# A nanobody interface with sulfite reductase

The target is sulfite reductase from a Nitrospirota bacterium.

Target sequence: MDIESIKKEIVALIEESMGKKKLKPGDVFKKIVEIHPGATKDNAKAALRELMDAGTLVYSYKGGSYVEMPPK

Starting nanobody, numbered sequentially along the chain: QVQLQESGGGLVQPGGSLRLSCAASGSFSSAWNMGWYRQAPGKQREQVATISKVGVIDYADSVKGRFTISRDNAKNTVYLQMNSLKPEDTAVYYCNAPALDRDVNVLSSWGQGTQVTVSS

Structure prediction before any mutation:
């Protein structure tokens, strides 16, 4: 899987998780690899970094770093 | 638990076609990444093709241009159209459909497998 595809899958995972369960970066990487055998943890880490740098996803900083959709 | 119901295997001559189907059901809203894997005798199981609920498709290099994966999200069903079949495609084909439960846990299971045999 290319990095743009993994970015799309991470966003979809976070959209699904909002209001249900907070996910840390490690949880995101584990779930992406479990769902998509074409992905690696290293590729998922790179994809998440690009999403954060672009502001597509944000960290929730309160006692831990959770991956979330931006506010509003 | 994910329950899988596979069909469509068989015996076919080289150059022939088969269409595999797999319906997924269980305690989840929809399967996330549906796909086909195969295992030939004495070999490791390999990915053949997957299609995600957001439309990301991944093919093994050995089947590109010959196999086409599609899904019907309303039925939680994945299809594999196999054209231009070769003897090296002979294997048991397994369906797999990872899904998320209400707590965002990954649920996964394997189908029983369906035999595809390509021989003269």
């Amino acid at each position: 899987m290319d990095i743009e595809s993994i970015k799309k899958e991470i966003v979809a995972l976070i959209e699904e998780s909002m209001g249900k369960k907070k996910l840390k970066p490690g949880d995101v990487f584990k779930k992406i690899v479990e769902i998509h055998p074409g992905a690696t943890k290293d590729n998922a880490k790179a994809a998440l970094r690009e999403l954060m740098d672009a502001g597509t996803l944000v960290y929730s900083y309160k006692g831990g770093s959770y991956v979330e959709m931006p506010p509003k | 638990q994910v329950q899988l119901q596979e069909s469509g295997g068989g015996l076919v001559q080289p150059g022939g076609s088969l269409r595999l189907s797999c319906a997924a059901s269980g305690s989840f809203s929809s399967a996330w990444n549906m796909g086909w894997y195969r295992q030939a005798p004495g070999k490791q199981r390999e990915q053949v093709a997957t299609i995600s609920k957001v439309g990301v498709i991944d093919y093994a290099d050995s089947v590109k241009g010959r196999f086409t994966i599609s899904r019907d999200n309303a039925k939680n069903t994945v299809y594999l159209q196999m054209n231009s079949l070769k003897p090296e495609d002979t294997a048991v084909y397994y369906c797999n459909a990872p899904a998320l439960d209400r707590d965002v846990n990954v649920l996964s299971s394997w189908g029983q497998g369906t035999q595809v045999t390509v021989s003269s």

Nothing here is measured in a laboratory: the structures and the effect of every swap are computed predictions.

## CDR1 and CDR2 along the target's helices

With V56T + D58F, both in CDR2, the binder is predicted to grip the target about as well as the starting design. Binder V56 rests against target S5, whereas threonine, similar in size but bearing a hydroxyl, hydrogen bonds to target E9. Position 58 has little contact as either aspartate or phenylalanine. One modest interaction seems to replace another, and neither swap is kept.

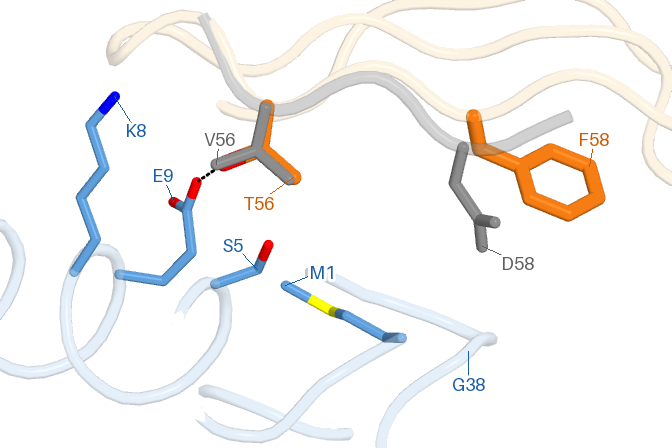
V56T + D58F near target M1, S5, E9 and G38, with old side chains in gray, new ones in orange and target residues in blue. Each close-up shows one of several predicted models, with close polar atoms joined by dashes; the text follows the consensus of the predictions, so the two can differ.

Following S30G + W32L in CDR1, the binder is expected to bind more tightly. Position 30 has no steady contact before or after. Binder W32 hydrogen bonds to target E9 and covers A12, L13, E16 and I35, while the smaller leucine keeps only E16 and I35. Binder N33 also stops packing against target I35, but CDR3 gains: its L100 meets target L13 and E16, and its V104 reaches target L23. Removing the bulky ring may let CDR3 settle closer, although glycine's flexibility could also contribute. This variant becomes the running best.

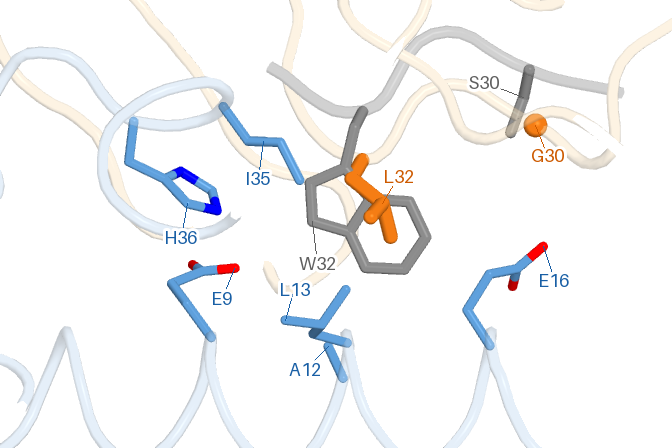
S30G + W32L beside target E9, A12, L13, E16 and I35.

S29E + S52L, compared with the running best, is predicted to reduce affinity sharply. Binder S29 hydrogen bonds to target E16, and binder S52 to target E9. The variant cannot be placed reliably, so its contacts are unknown. Glutamate could repel the first carboxylate, and leucine has no hydroxyl to offer the second. Both serines stay.

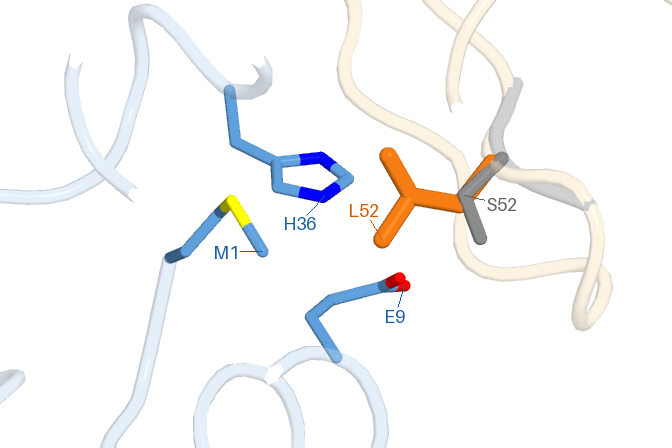
S52L laid onto the earlier design's pose, near target M1, E9 and H36.

With N33R + P98D, the modelled binder grips the target better. In CDR1, R33 preserves the asparagine's hydrogen bond to the backbone of target I35 and lies against I35 and P37 instead of H36. In CDR3, D98 only grazes target E34 and I35, giving up the proline's packing. Binder L32 now also reaches target A12 and L13, and binder V54 meets target K8. The arginine's longer reach is a plausible cause, but the swaps are not tested separately. Both are carried forward.

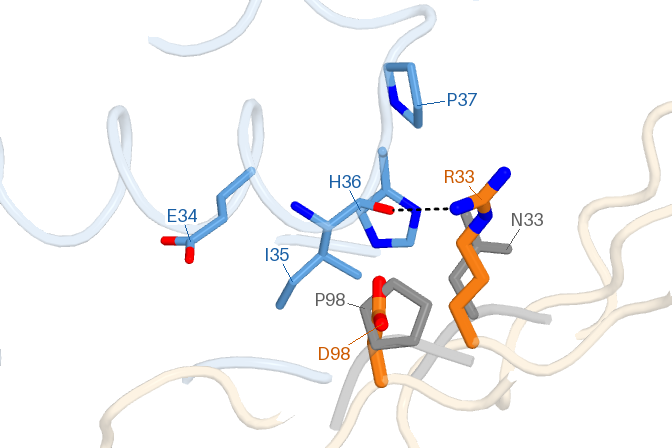
N33R + P98D with target E34, I35, H36 and P37.

Following L32T + V56A, the binder is predicted to bind far less tightly. The pose shifts: position 32 leaves target A12, L13, E16 and I35 to hydrogen bond with target D53, and position 56 leaves target S5. The salt bridge from binder K53 to target E16 disappears, as does some packing by binder V54 and L100. The smaller side chains probably fill the original site too poorly to hold the binder there, and the variant is dropped.

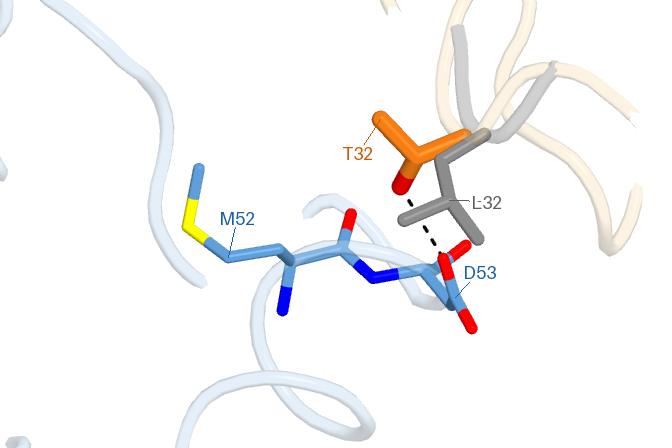
L32T near target M52 and D53, with the old binder laid onto the new pose.

## The rim of the interface

V54E + R102K, set against the running best, is predicted to reduce affinity greatly. In CDR2, E54 retains the valine's contact with target K8 and adds A12, but its carboxylate sits close to target E15. Position 102 in CDR3 stays positive and only brushes target K20. Repulsion between the glutamates is the likelier explanation, and neither swap is retained.

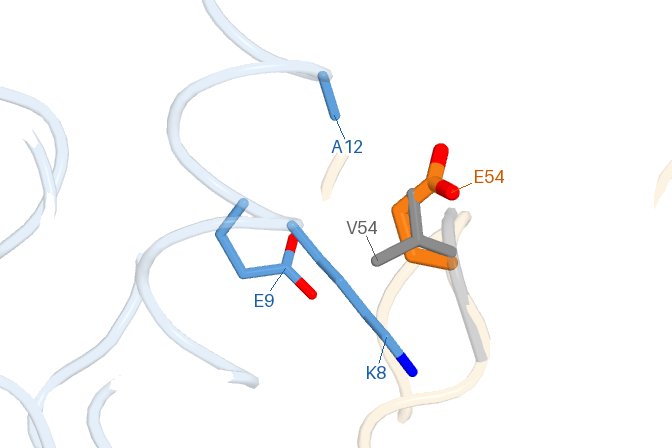
V54E beside target K8, E9 and A12.

With G30Y + D103Y, the binder's computed grip is worse. Position 30 in CDR1 merely skims target E16, and position 103 in CDR3 skims target K21, both before and after the swaps. The rings gain no real packing, but the contacts do not explain the loss. The running best stands.

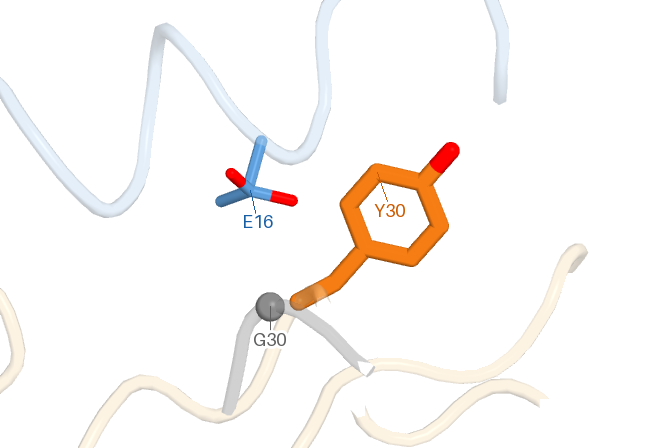
G30Y next to target E16.

## The surface around target L13 and I35

Following L32I + S52N, the binder is expected to bind much less tightly. No dependable pose emerges. Isoleucine branches nearer the backbone than leucine and may fit less well among target A12, L13, E16 and I35. Asparagine can donate a hydrogen bond, but may be too long to reproduce the serine's bond to target E9. Either swap could be responsible, and both are discarded.

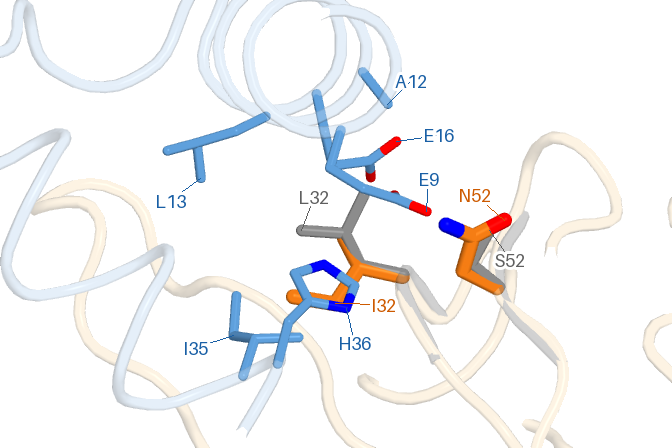
L32I + S52N laid onto the earlier design's pose, with target E9, A12, L13, E16 and I35.

L32I + R33M, compared with the running best, is predicted to lower affinity by a wide margin. Of the leucine's partners, binder I32 keeps only target I35. Binder M33 lies against target I35 and H36 without the arginine's hydrogen bond. Binder L100 loses target L13, although binder V56 gains target E9. Both variants containing L32I fare badly, which suggests that shape matters here as well as hydrophobicity, though neither isolates the swap. The running best is unchanged.

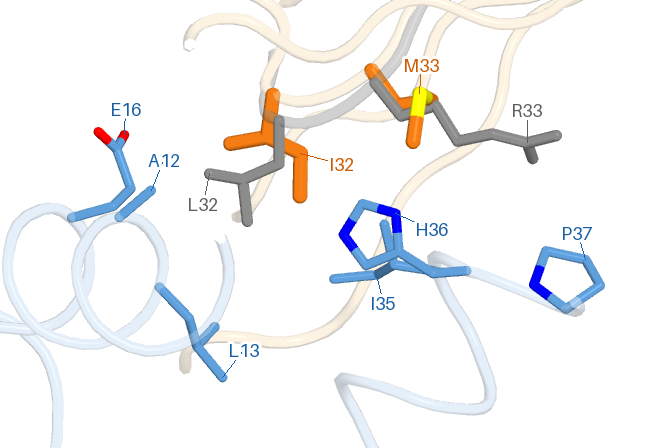
L32I + R33M among target A12, L13, E16, I35 and H36.

With L100W + D101Y in CDR3, the binder is predicted to grip far worse. Binder L100 nestles against target L13, E16 and S17, while binder D101 lies at the fringe of target K20. The variant has no trustworthy placement, so any cause is conjecture: tryptophan may overfill the leucine's space, or losing the aspartate may weaken attraction to the target's lysine-rich loop. The pair is set aside.

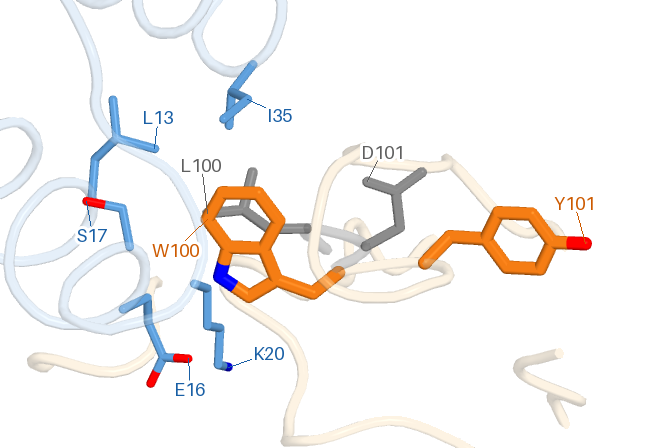
L100W + D101Y with target L13, E16, S17 and K20.

Following D98K + D103N in CDR3, the binder is expected to bind more tightly. Binder K98 lies against target I35, which the short aspartate hardly reaches, while position 103 remains marginal to target K21. Binder R33 rearranges, trading its bond to the backbone of target I35 for a salt bridge with target E9 and a hydrogen bond to target H36. Binder V56 gains target E9, and binder L32 loses target L13. Added packing and the removal of a negative charge near target E34 may both help, although a contribution from D103N cannot be excluded. Both swaps enter the running best.

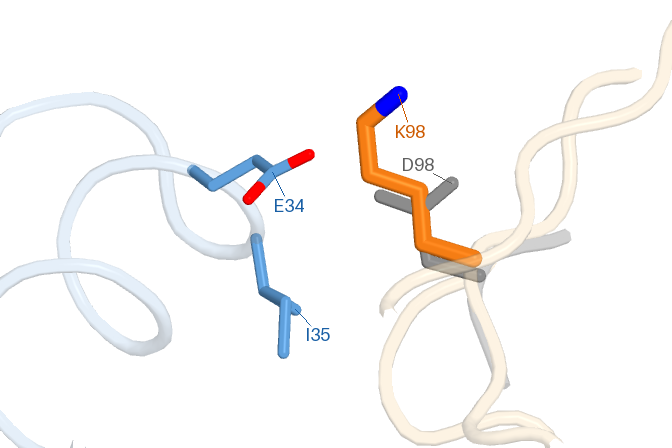
D98K beside target E34 and I35.

## Target E9 and the lysine-rich loop

V56N + V104F, relative to the running best, is predicted to reduce affinity. Binder N56 makes only glancing contact where valine packs against target S5 and E9. Binder F104 keeps the backbone hydrogen bond to target K31, but its packing moves off K31 and extends to target L13 and E16. Binder L100 loses target L13, binder L32 loses target A12, and the salt bridge of binder R33 breaks. The ring may crowd its neighbors, or the CDR2 side may loosen. Neither swap is kept.

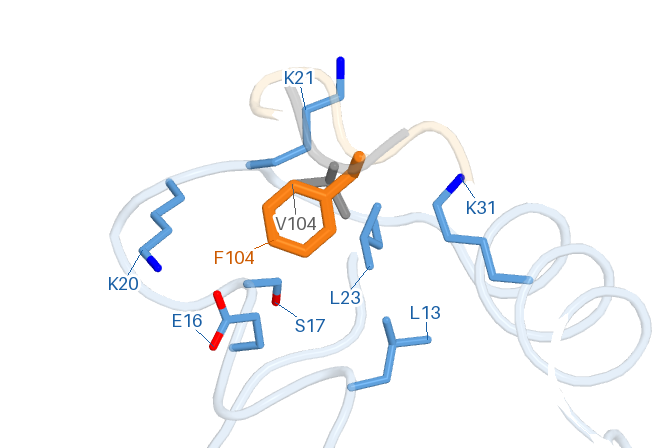
V104F among target L13, E16, S17, K20, K21, L23 and K31.

With S52K + D101Y, the modelled grip is much worse. The complex is too uncertain to yield contacts. Lysine might seem a natural partner for target E9, but the space in which binder S52 makes its hydrogen bond may admit only a short side chain. D101Y also appears in an earlier variant that fares badly, so the cause remains ambiguous. The variant is not adopted.

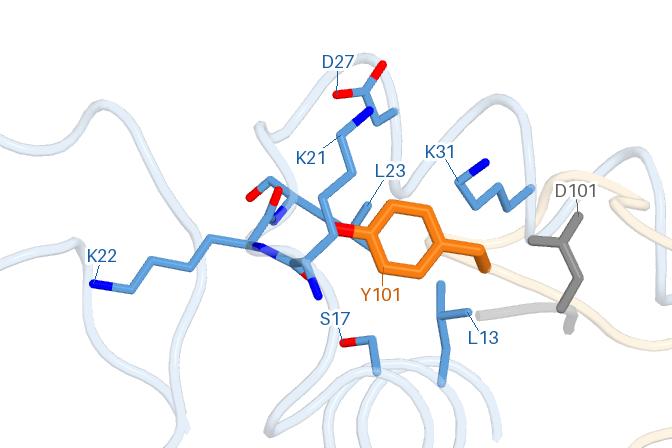
D101Y laid onto the earlier design's pose, near target S17, K21, L23 and K31.

Following R33L + N103W, the binder is expected to bind about as tightly as the running best. Binder L33 keeps the packing against target I35 and H36 but gives up target P37 and the arginine's polar bonds, and binder V56 loses target E9. Binder W103 still only skirts target K21. Packing at position 33 may therefore matter more than the salt bridge, unless the tryptophan compensates in a way the contacts do not show. The binder keeps R33 and N103.

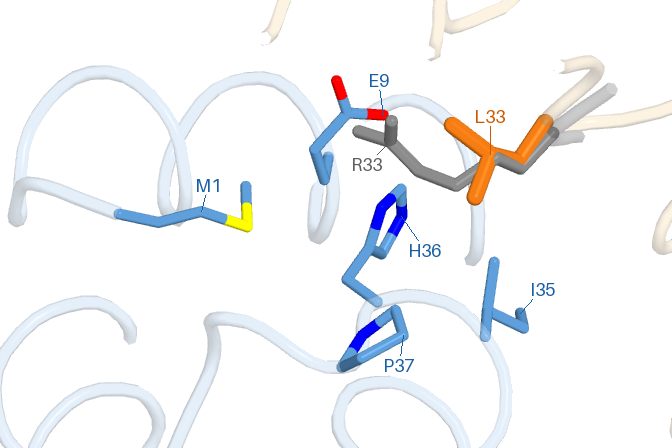
R33L with target E9, I35, H36 and P37.

S52L + V104I, compared with the running best, is predicted to cut affinity severely. Binder L52 presses a nonpolar side chain against target E9 where serine supplies a hydrogen bond. Binder I104 retains the valine's contacts and adds target E16. Meanwhile binder L32 loses target I35, and binder R33 leaves target H36 for the backbone of target I35. Since every variant replacing S52 fares much worse, S52L is the stronger suspect, though it is never tested alone. Both swaps are dropped.

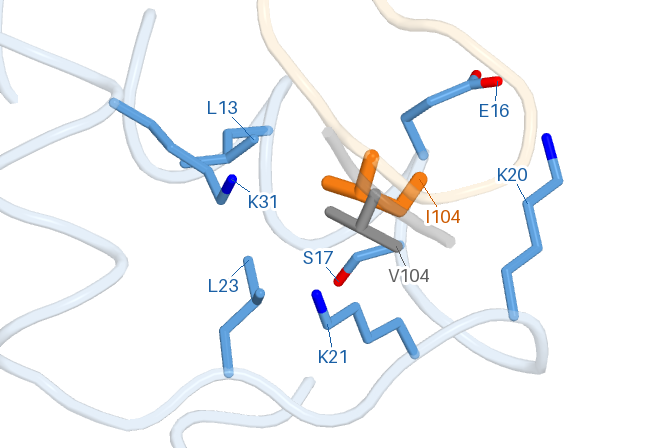
V104I among target E16, S17, K20, K21, L23 and K31.

With V56I + R102D, the predicted grip is about the same. Binder I56 keeps target S5 and E9 and extends to M1, and binder L32 regains target L13. Position 102 scarcely meets target K20 with either charge. Both positions seem peripheral enough to absorb these swaps, and the running best stays as it is.

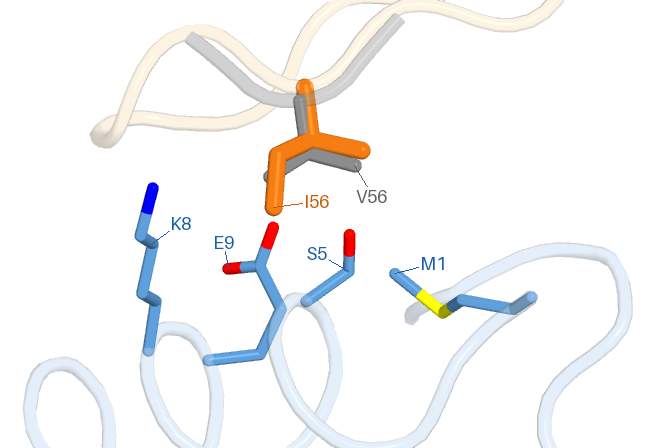
V56I beside target M1, S5, K8 and E9.

## The interface as a whole

The best design overall carries S30G + W32L + N33R + P98K + D103N. It is predicted to bind far better than the starting nanobody, and its interface is modelled with confidence.

Final sequence: QVQLQESGGGLVQPGGSLRLSCAASGSFSGALRMGWYRQAPGKQREQVATISKVGVIDYADSVKGRFTISRDNAKNTVYLQMNSLKPEDTAVYYCNAKALDRNVNVLSSWGQGTQVTVSS

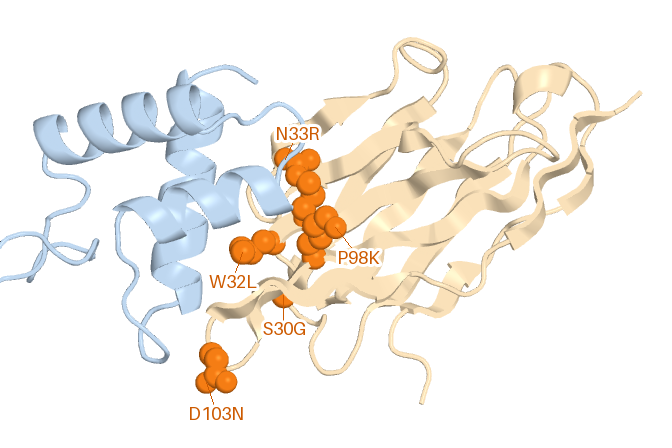
The final complex, with the target in pale blue, the binder in pale orange and side chains that differ from the start as orange spheres.

The predictions favor medium-sized aliphatic side chains at the center of this interface. Binder L32 and L100 together cover target A12, L13, E16 and I35. Binder V104 fits against the target's lysine-rich loop and makes a backbone hydrogen bond to target K31, while binder V106, never varied, covers target K31, E34 and I35. Binder positions 33 and 98 appear to suit side chains long enough to pack against target I35, here arginine and lysine, although leucine is tolerated at 33.

Along the target's first helix, the favored arrangement is a small hydrogen bond donor at binder position 52 for target E9, the unvaried binder K53 paired with target E16, and valines at binder positions 54 and 56, with threonine or isoleucine also accepted at 56.

Because all swaps come in pairs, the cautions are inferences. The predictions argue against enlarging binder S52, placing a beta-branched residue at 32, bringing an acid at 54 close to target E15, and introducing aromatic rings at binder positions 100, 101 or 104.